The target was putative cytochrome oxidase complex assembly protein 1 from Pulicidae, or possibly one domain of it.

Target sequence: MLRYISTKTLIKTAGYGALVVIGTGMYMKSLVVQRIKDAEFYRTAFKTLRGHPGAVHFLGEPIKDGGFKYSDTEKNNCTDTEAHYAVKVKGPNDKGVMFFWAEKLETEWKINRLELELNSRPGERLKIVGQPKNSQEKAVY

Starting nanobody binder, numbered sequentially along the chain: QVQLVETGGGLVQPGGSLRLSCTASGFTSSDIYLTWYRQAPGKQRELVAVISSKTGKANYTDSVRGRFTISRDNTKNMVYLQMNSLKPEDTAVYYCNVFPSDSWGQGTQVTVSS

Predicted complex (target, then binder):
């Protein structure tokens, strides 16, 4: 007796199922991104940026977190001992990208490199933290 | 090429004043930012002050705010750092720089001692 399921009912069911899958995926991504933003290295990077008179000069205050592209794993990645991110930042005066590199030394995360590139000046970076290691190759994101 | 020459350093007693000067040339843009850095023995180079050449707006690190004044003379391609109420912890080699340049001059020594 289940001869007819209308085309409209099938389309609605398929559309509803697709929305649930998309919504679940977006929720899971948001949980992972939030965990990264809560990490010590990430908070320390923003504290360093917001305390720098040059960054404050160029961006203005307050400096807001504009997020990072989670899917870009070359620019945005972390391991147990190393992290590097390219984070969009925004202030009243300008927008830019904060690039930072961190490593875990013993029990603490330390920022070993932090740079700001303004959207208005592509390719020009304000070096805020720079501690090159002896003969170590530079980390290229 | 950006060329930077710092002058005006010297020995001064605590509470004294100095005025540092920097001739900055060779940059290709009029929308640049002039900076003073300092490096004490055994410490990393730190930004002290920044000024926009276009607007004249300035920002300072907390340890010098209210004591140091950065200024620019666009007609002479000069940048200045007026340092007042000097303290022994201000002892360092002072460098000017031009953002977005990575070029550095030789610096000028400032020594504050009794």

All structures and binding outcomes below were predicted from models of the binder–target complex, and none was measured.

Once the mutations S52->H and D102->T were adopted, the binder was predicted to hold the target more loosely. In the parent, S52 in CDR2 had grazed target H57, while D102 in CDR3 had formed a salt bridge with target K127. The mutant could not be placed reliably on the target. Losing the charge pair was a plausible cause, but so was crowding by the larger histidine, and the starting design remained the parent.

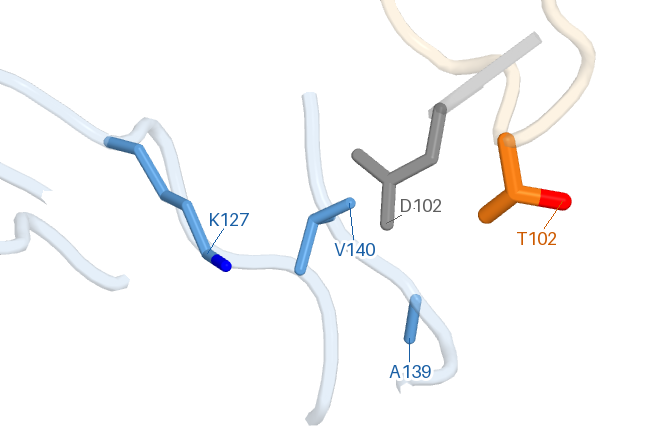
Close-up of D102->T with target K127, A139 and V140, showing the old side chain in gray, the new one in orange and target residues in blue. Each close-up shows one of several predicted models, with close polar atoms joined by dashes; the text follows the consensus of the predictions, so the two can differ.

The bottom line on P100->K was poorer predicted binding. P100 in CDR3 had rested against target E124, and although lysine might have paired with that acid, no dependable binding mode emerged. The mutation may have relaxed a loop that proline had stiffened, or brought positive charge too near target R121 and R125. Proline was kept.

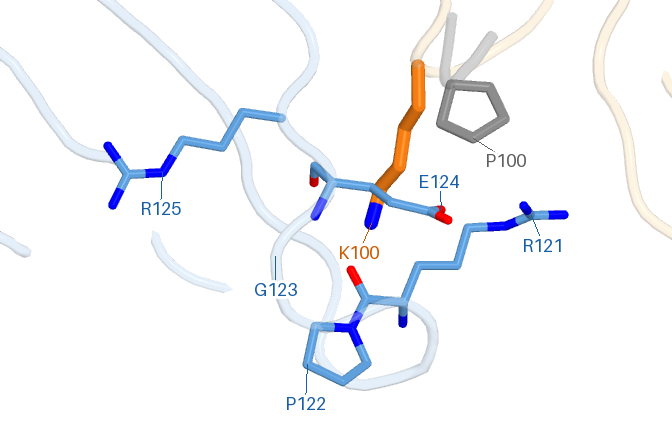
Close-up of P100->K, laid onto the parent's pose, with target R121, E124 and R125.

Within the binder, the paired changes I32->V and I51->V decreased the predicted affinity. Neither I32 in CDR1 nor I51 in CDR2 had touched the target consistently, and the mutant's position was uncertain, so contacts did not explain the loss. Shortening either side chain might have weakened the internal support of its loop. Neither mutation was retained.

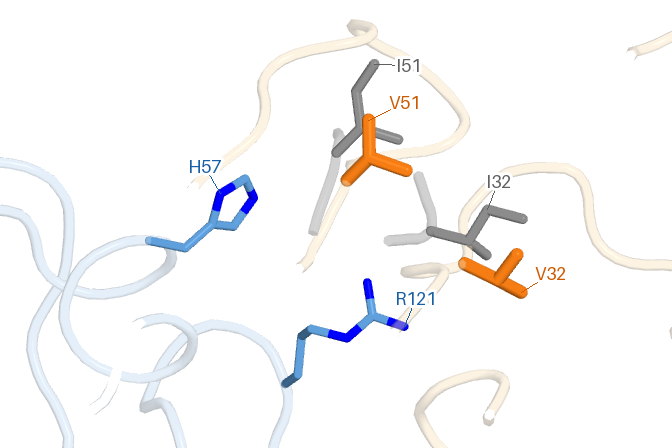
Close-up of I32->V and I51->V with target H57 and R121.

With Y33->R in place, the binder was expected to bind far more loosely. The CDR1 tyrosine had lain against H57 and F58, neighboring residues in a target helix, whereas the arginine mutant found no convincing orientation. A flexible, charged chain was probably a poor substitute for a flat ring against these aromatic residues, particularly with target R121 nearby. The parent was unchanged.

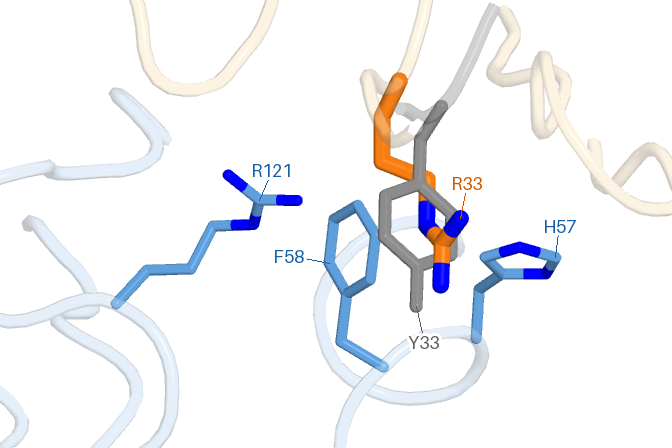
Close-up of Y33->R with target H57, F58 and R121.

For I51->Q together with N59->T, the result was improved predicted binding. In CDR2, N59 had both touched and hydrogen-bonded to target H57. T59 preserved these interactions and also reached target P53, while Q51 brushed H57, with which isoleucine had made no lasting contact. Threonine offers a methyl group alongside its hydroxyl, which may have suited a site combining a polar imidazole with a nonpolar proline ring. The gain could not be assigned to either mutation alone, and both passed into the new parent.

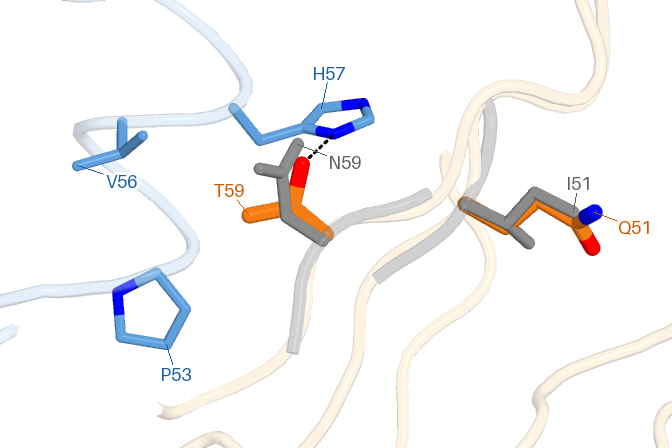
Close-up of I51->Q and N59->T with target P53, V56 and H57.

The F99->W change increased the binder's computed affinity. In the parent, this CDR3 phenylalanine had contacted target F58, the loop residues R121, E124 and R125, and L126 in the adjoining strand. Tryptophan met the same partners, so the benefit presumably came from its broader ring covering them more fully. An indole is well suited to lying against both another aromatic ring and the long side chains of arginine and glutamate. W99 was carried forward.

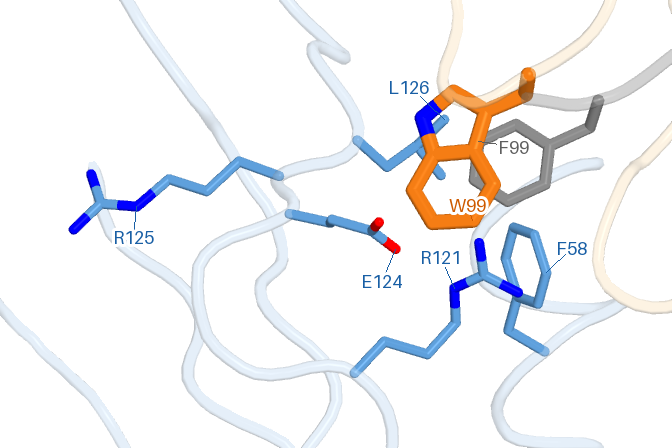
Close-up of F99->W with target F58, R121, E124, R125 and L126.

After T59->F and D102->N were introduced, the modelled binding became much looser, and no trustworthy complex was obtained. Phenylalanine lacked the hydroxyl with which T59 could hydrogen-bond to target H57, and it added considerable bulk beside target P53. Asparagine kept the shape of D102 but not the charge needed for its salt bridge to target K127. Either mutation could have been responsible, and both were discarded.

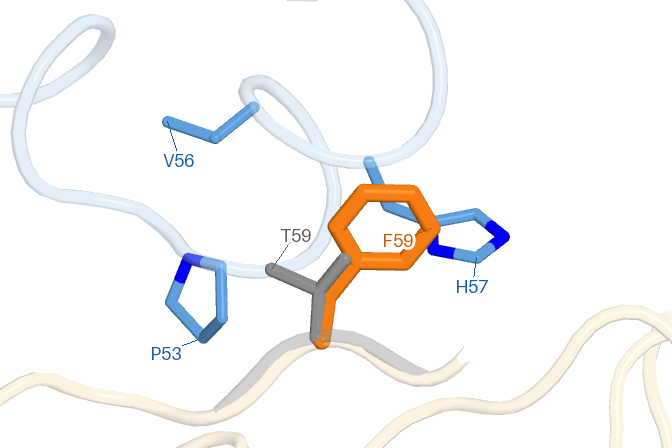
Close-up of T59->F, laid onto the parent's pose, with target P53, V56 and H57.

The verdict on V50->T was far poorer predicted binding. V50 in CDR2 had sat against target H57, and the mutant lost any well-defined placement. Because threonine is nearly the same shape as valine, with a hydroxyl replacing a methyl group, the result pointed to polarity as the cause. Burying a hydroxyl without a partner is costly, and the parent kept its valine.

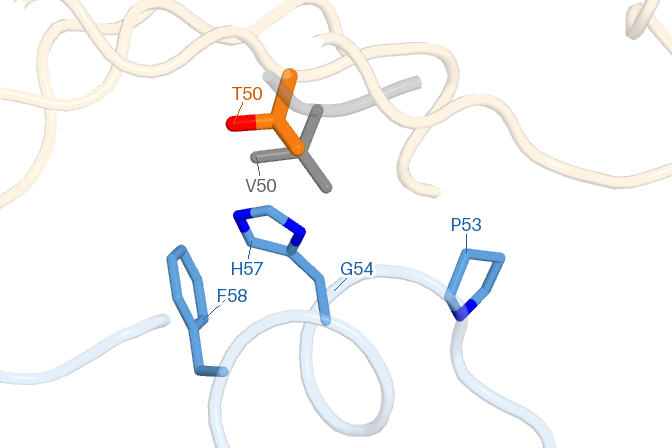
Close-up of V50->T with target P53, G54, H57 and F58.

In CDR2, the Q51->D change sharply decreased the expected affinity. Q51 had only skimmed target H57, so the loss of that contact hardly accounted for a mutant that could not be positioned with confidence. A short, charged side chain may have disturbed the loop at a position that had accommodated uncharged isoleucine and glutamine. Q51 stayed.

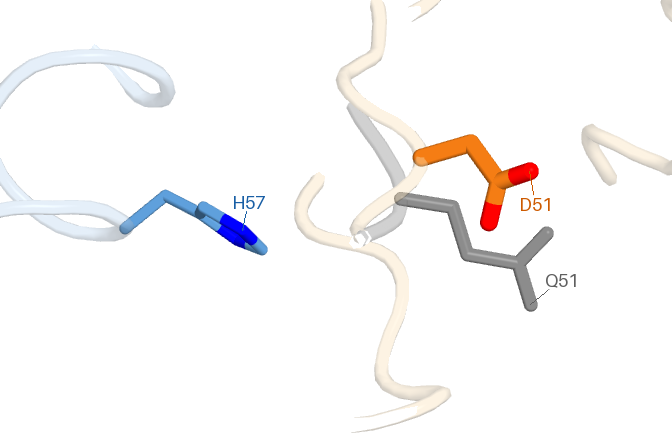
Close-up of Q51->D with target H57.

Once Y33->H was adopted, the binder was predicted to bind more tightly. Tyrosine had leaned on target H57 and F58, whereas histidine remained against F58 and formed a hydrogen bond to H57. Elsewhere, binder K57 lost contact with target H57, and binder W99 with target L126. The new bond, made by a residue that still offered a flat ring, may have outweighed those losses in this background. This mutant became the parent.

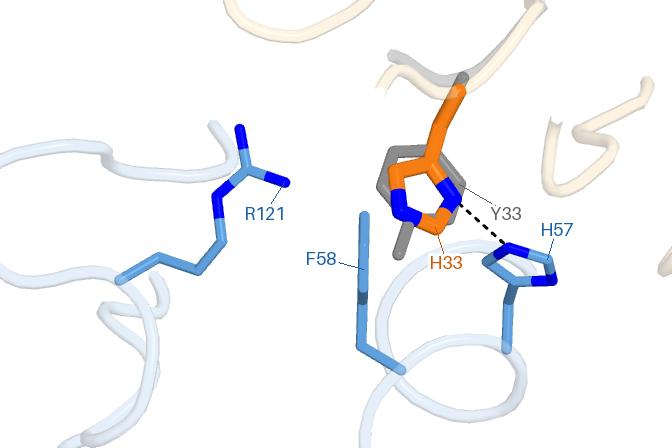
Close-up of Y33->H with target H57, F58 and R121.

The outcome of V50->I was improved predicted binding. Valine had contacted target H57, and isoleucine, larger by one carbon, extended to F58 as well. It probably filled the space against the helix more completely while remaining branched and nonpolar. I50 joined the parent.

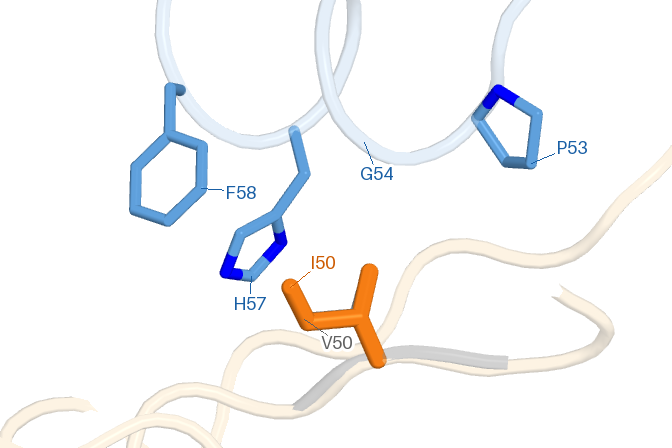
Close-up of V50->I with target P53, G54, H57 and F58.

The S52->N change left the computed affinity essentially unaltered. Serine and asparagine both made only glancing contact with target H57, suggesting a peripheral position where either small polar residue would serve. The parent retained S52.

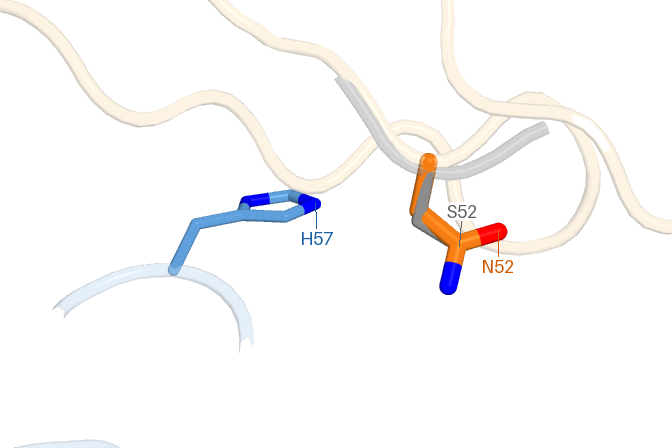
Close-up of S52->N with target H57.

With the reversion H33->Y, the binder was expected to bind about as before. Tyrosine gave up the hydrogen bond to target H57 but lay against both H57 and F58, and the contacts of binder K57 with target H57 and binder W99 with target L126 returned. The earlier advantage of histidine was therefore not evident alongside I50. The two rings seemed to offer comparable compromises in this background, and H33 was kept.

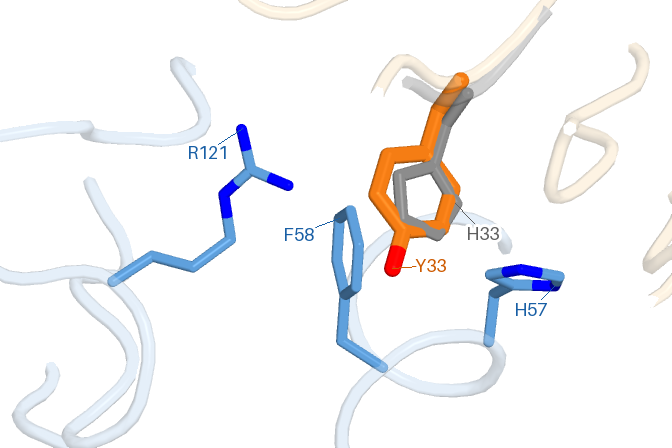
Close-up of H33->Y with target H57, F58 and R121.

For I50->N, the upshot was much poorer predicted binding. Isoleucine had bridged target H57 and F58, but the asparagine mutant had no reliable binding mode. As with threonine at this position, a polar group appeared unsuited to a site that had been filled by hydrocarbon. The mutation was not retained.

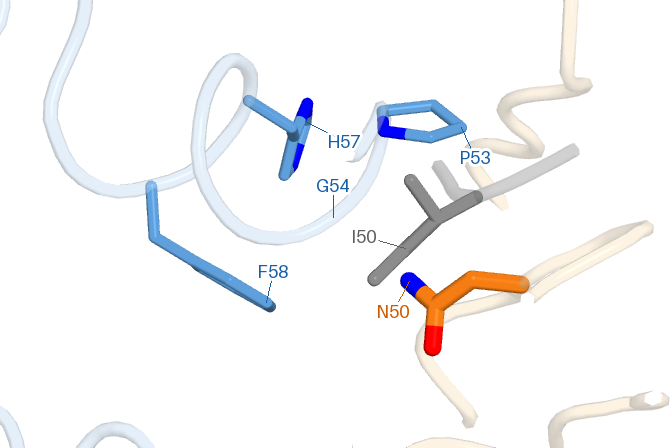
Close-up of I50->N with target P53, G54, H57 and F58.

The I50->G change greatly decreased the modelled affinity, and the mutant's placement was again uncertain. Glycine removed the side chain that had met target H57 and F58, probably leaving a cavity and making the backbone more flexible. Avoiding a polar side chain was thus apparently insufficient, since the site also seemed to need nonpolar volume. I50 remained.

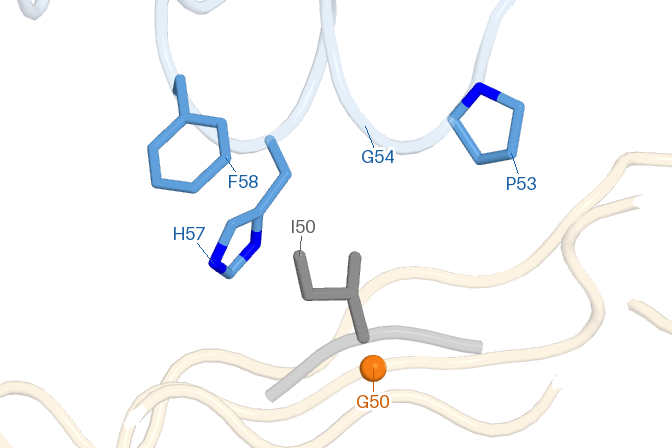
Close-up of I50->G, laid onto the parent's pose, with target P53, G54, H57 and F58.

The best design overall carried Y33->H, V50->I, I51->Q, N59->T and F99->W. It was predicted to bind far better than the starting nanobody, and its interface was modelled with confidence.

Final sequence: QVQLVETGGGLVQPGGSLRLSCTASGFTSSDIHLTWYRQAPGKQRELVAIQSSKTGKATYTDSVRGRFTISRDNTKNMVYLQMNSLKPEDTAVYYCNVWPSDSWGQGTQVTVSS

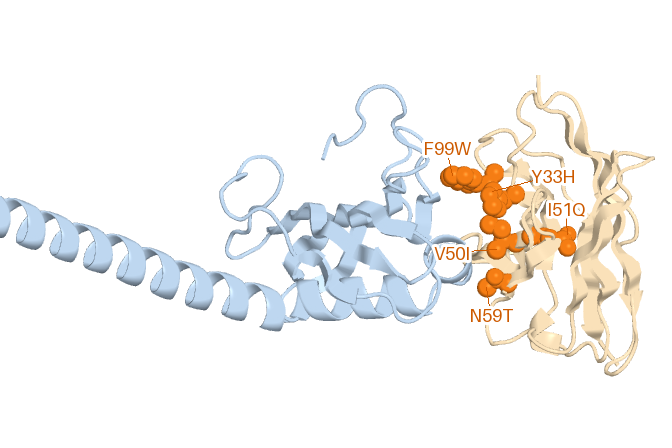
The whole final complex, with the target in pale blue, the binder in pale orange and the side chains that differ from the start as orange spheres.

Taken together, the predictions favored a binder that closely covered the target helix bearing P53, V56, H57 and F58. Binder position 50 called for a branched, nonpolar side chain, with isoleucine ahead of valine, and position 33 for a ring, either histidine or tyrosine. Binder T59 hydrogen-bonded to target H57 and touched P53 and V56, although its benefit was seen only together with Q51. The framework residues L47 and T61 also met target P53, with L47 reaching target H52, but neither was varied.

Beside the helix, the models favored a large aromatic residue at binder position 99, where tryptophan spanned target F58, R121, E124 and R125, followed by proline against target E124. The binder's acidic D31 and D102 paired with target R121 and K127, respectively, though D31 was never mutated and D102 was replaced only alongside other changes. The predictions disfavored threonine, asparagine or glycine at binder position 50, and the charged substitutions R33, D51 and K100. They also argued against the paired changes that removed the charge of D102 while adding bulk at position 52 or 59, and against shortening I32 and I51 together.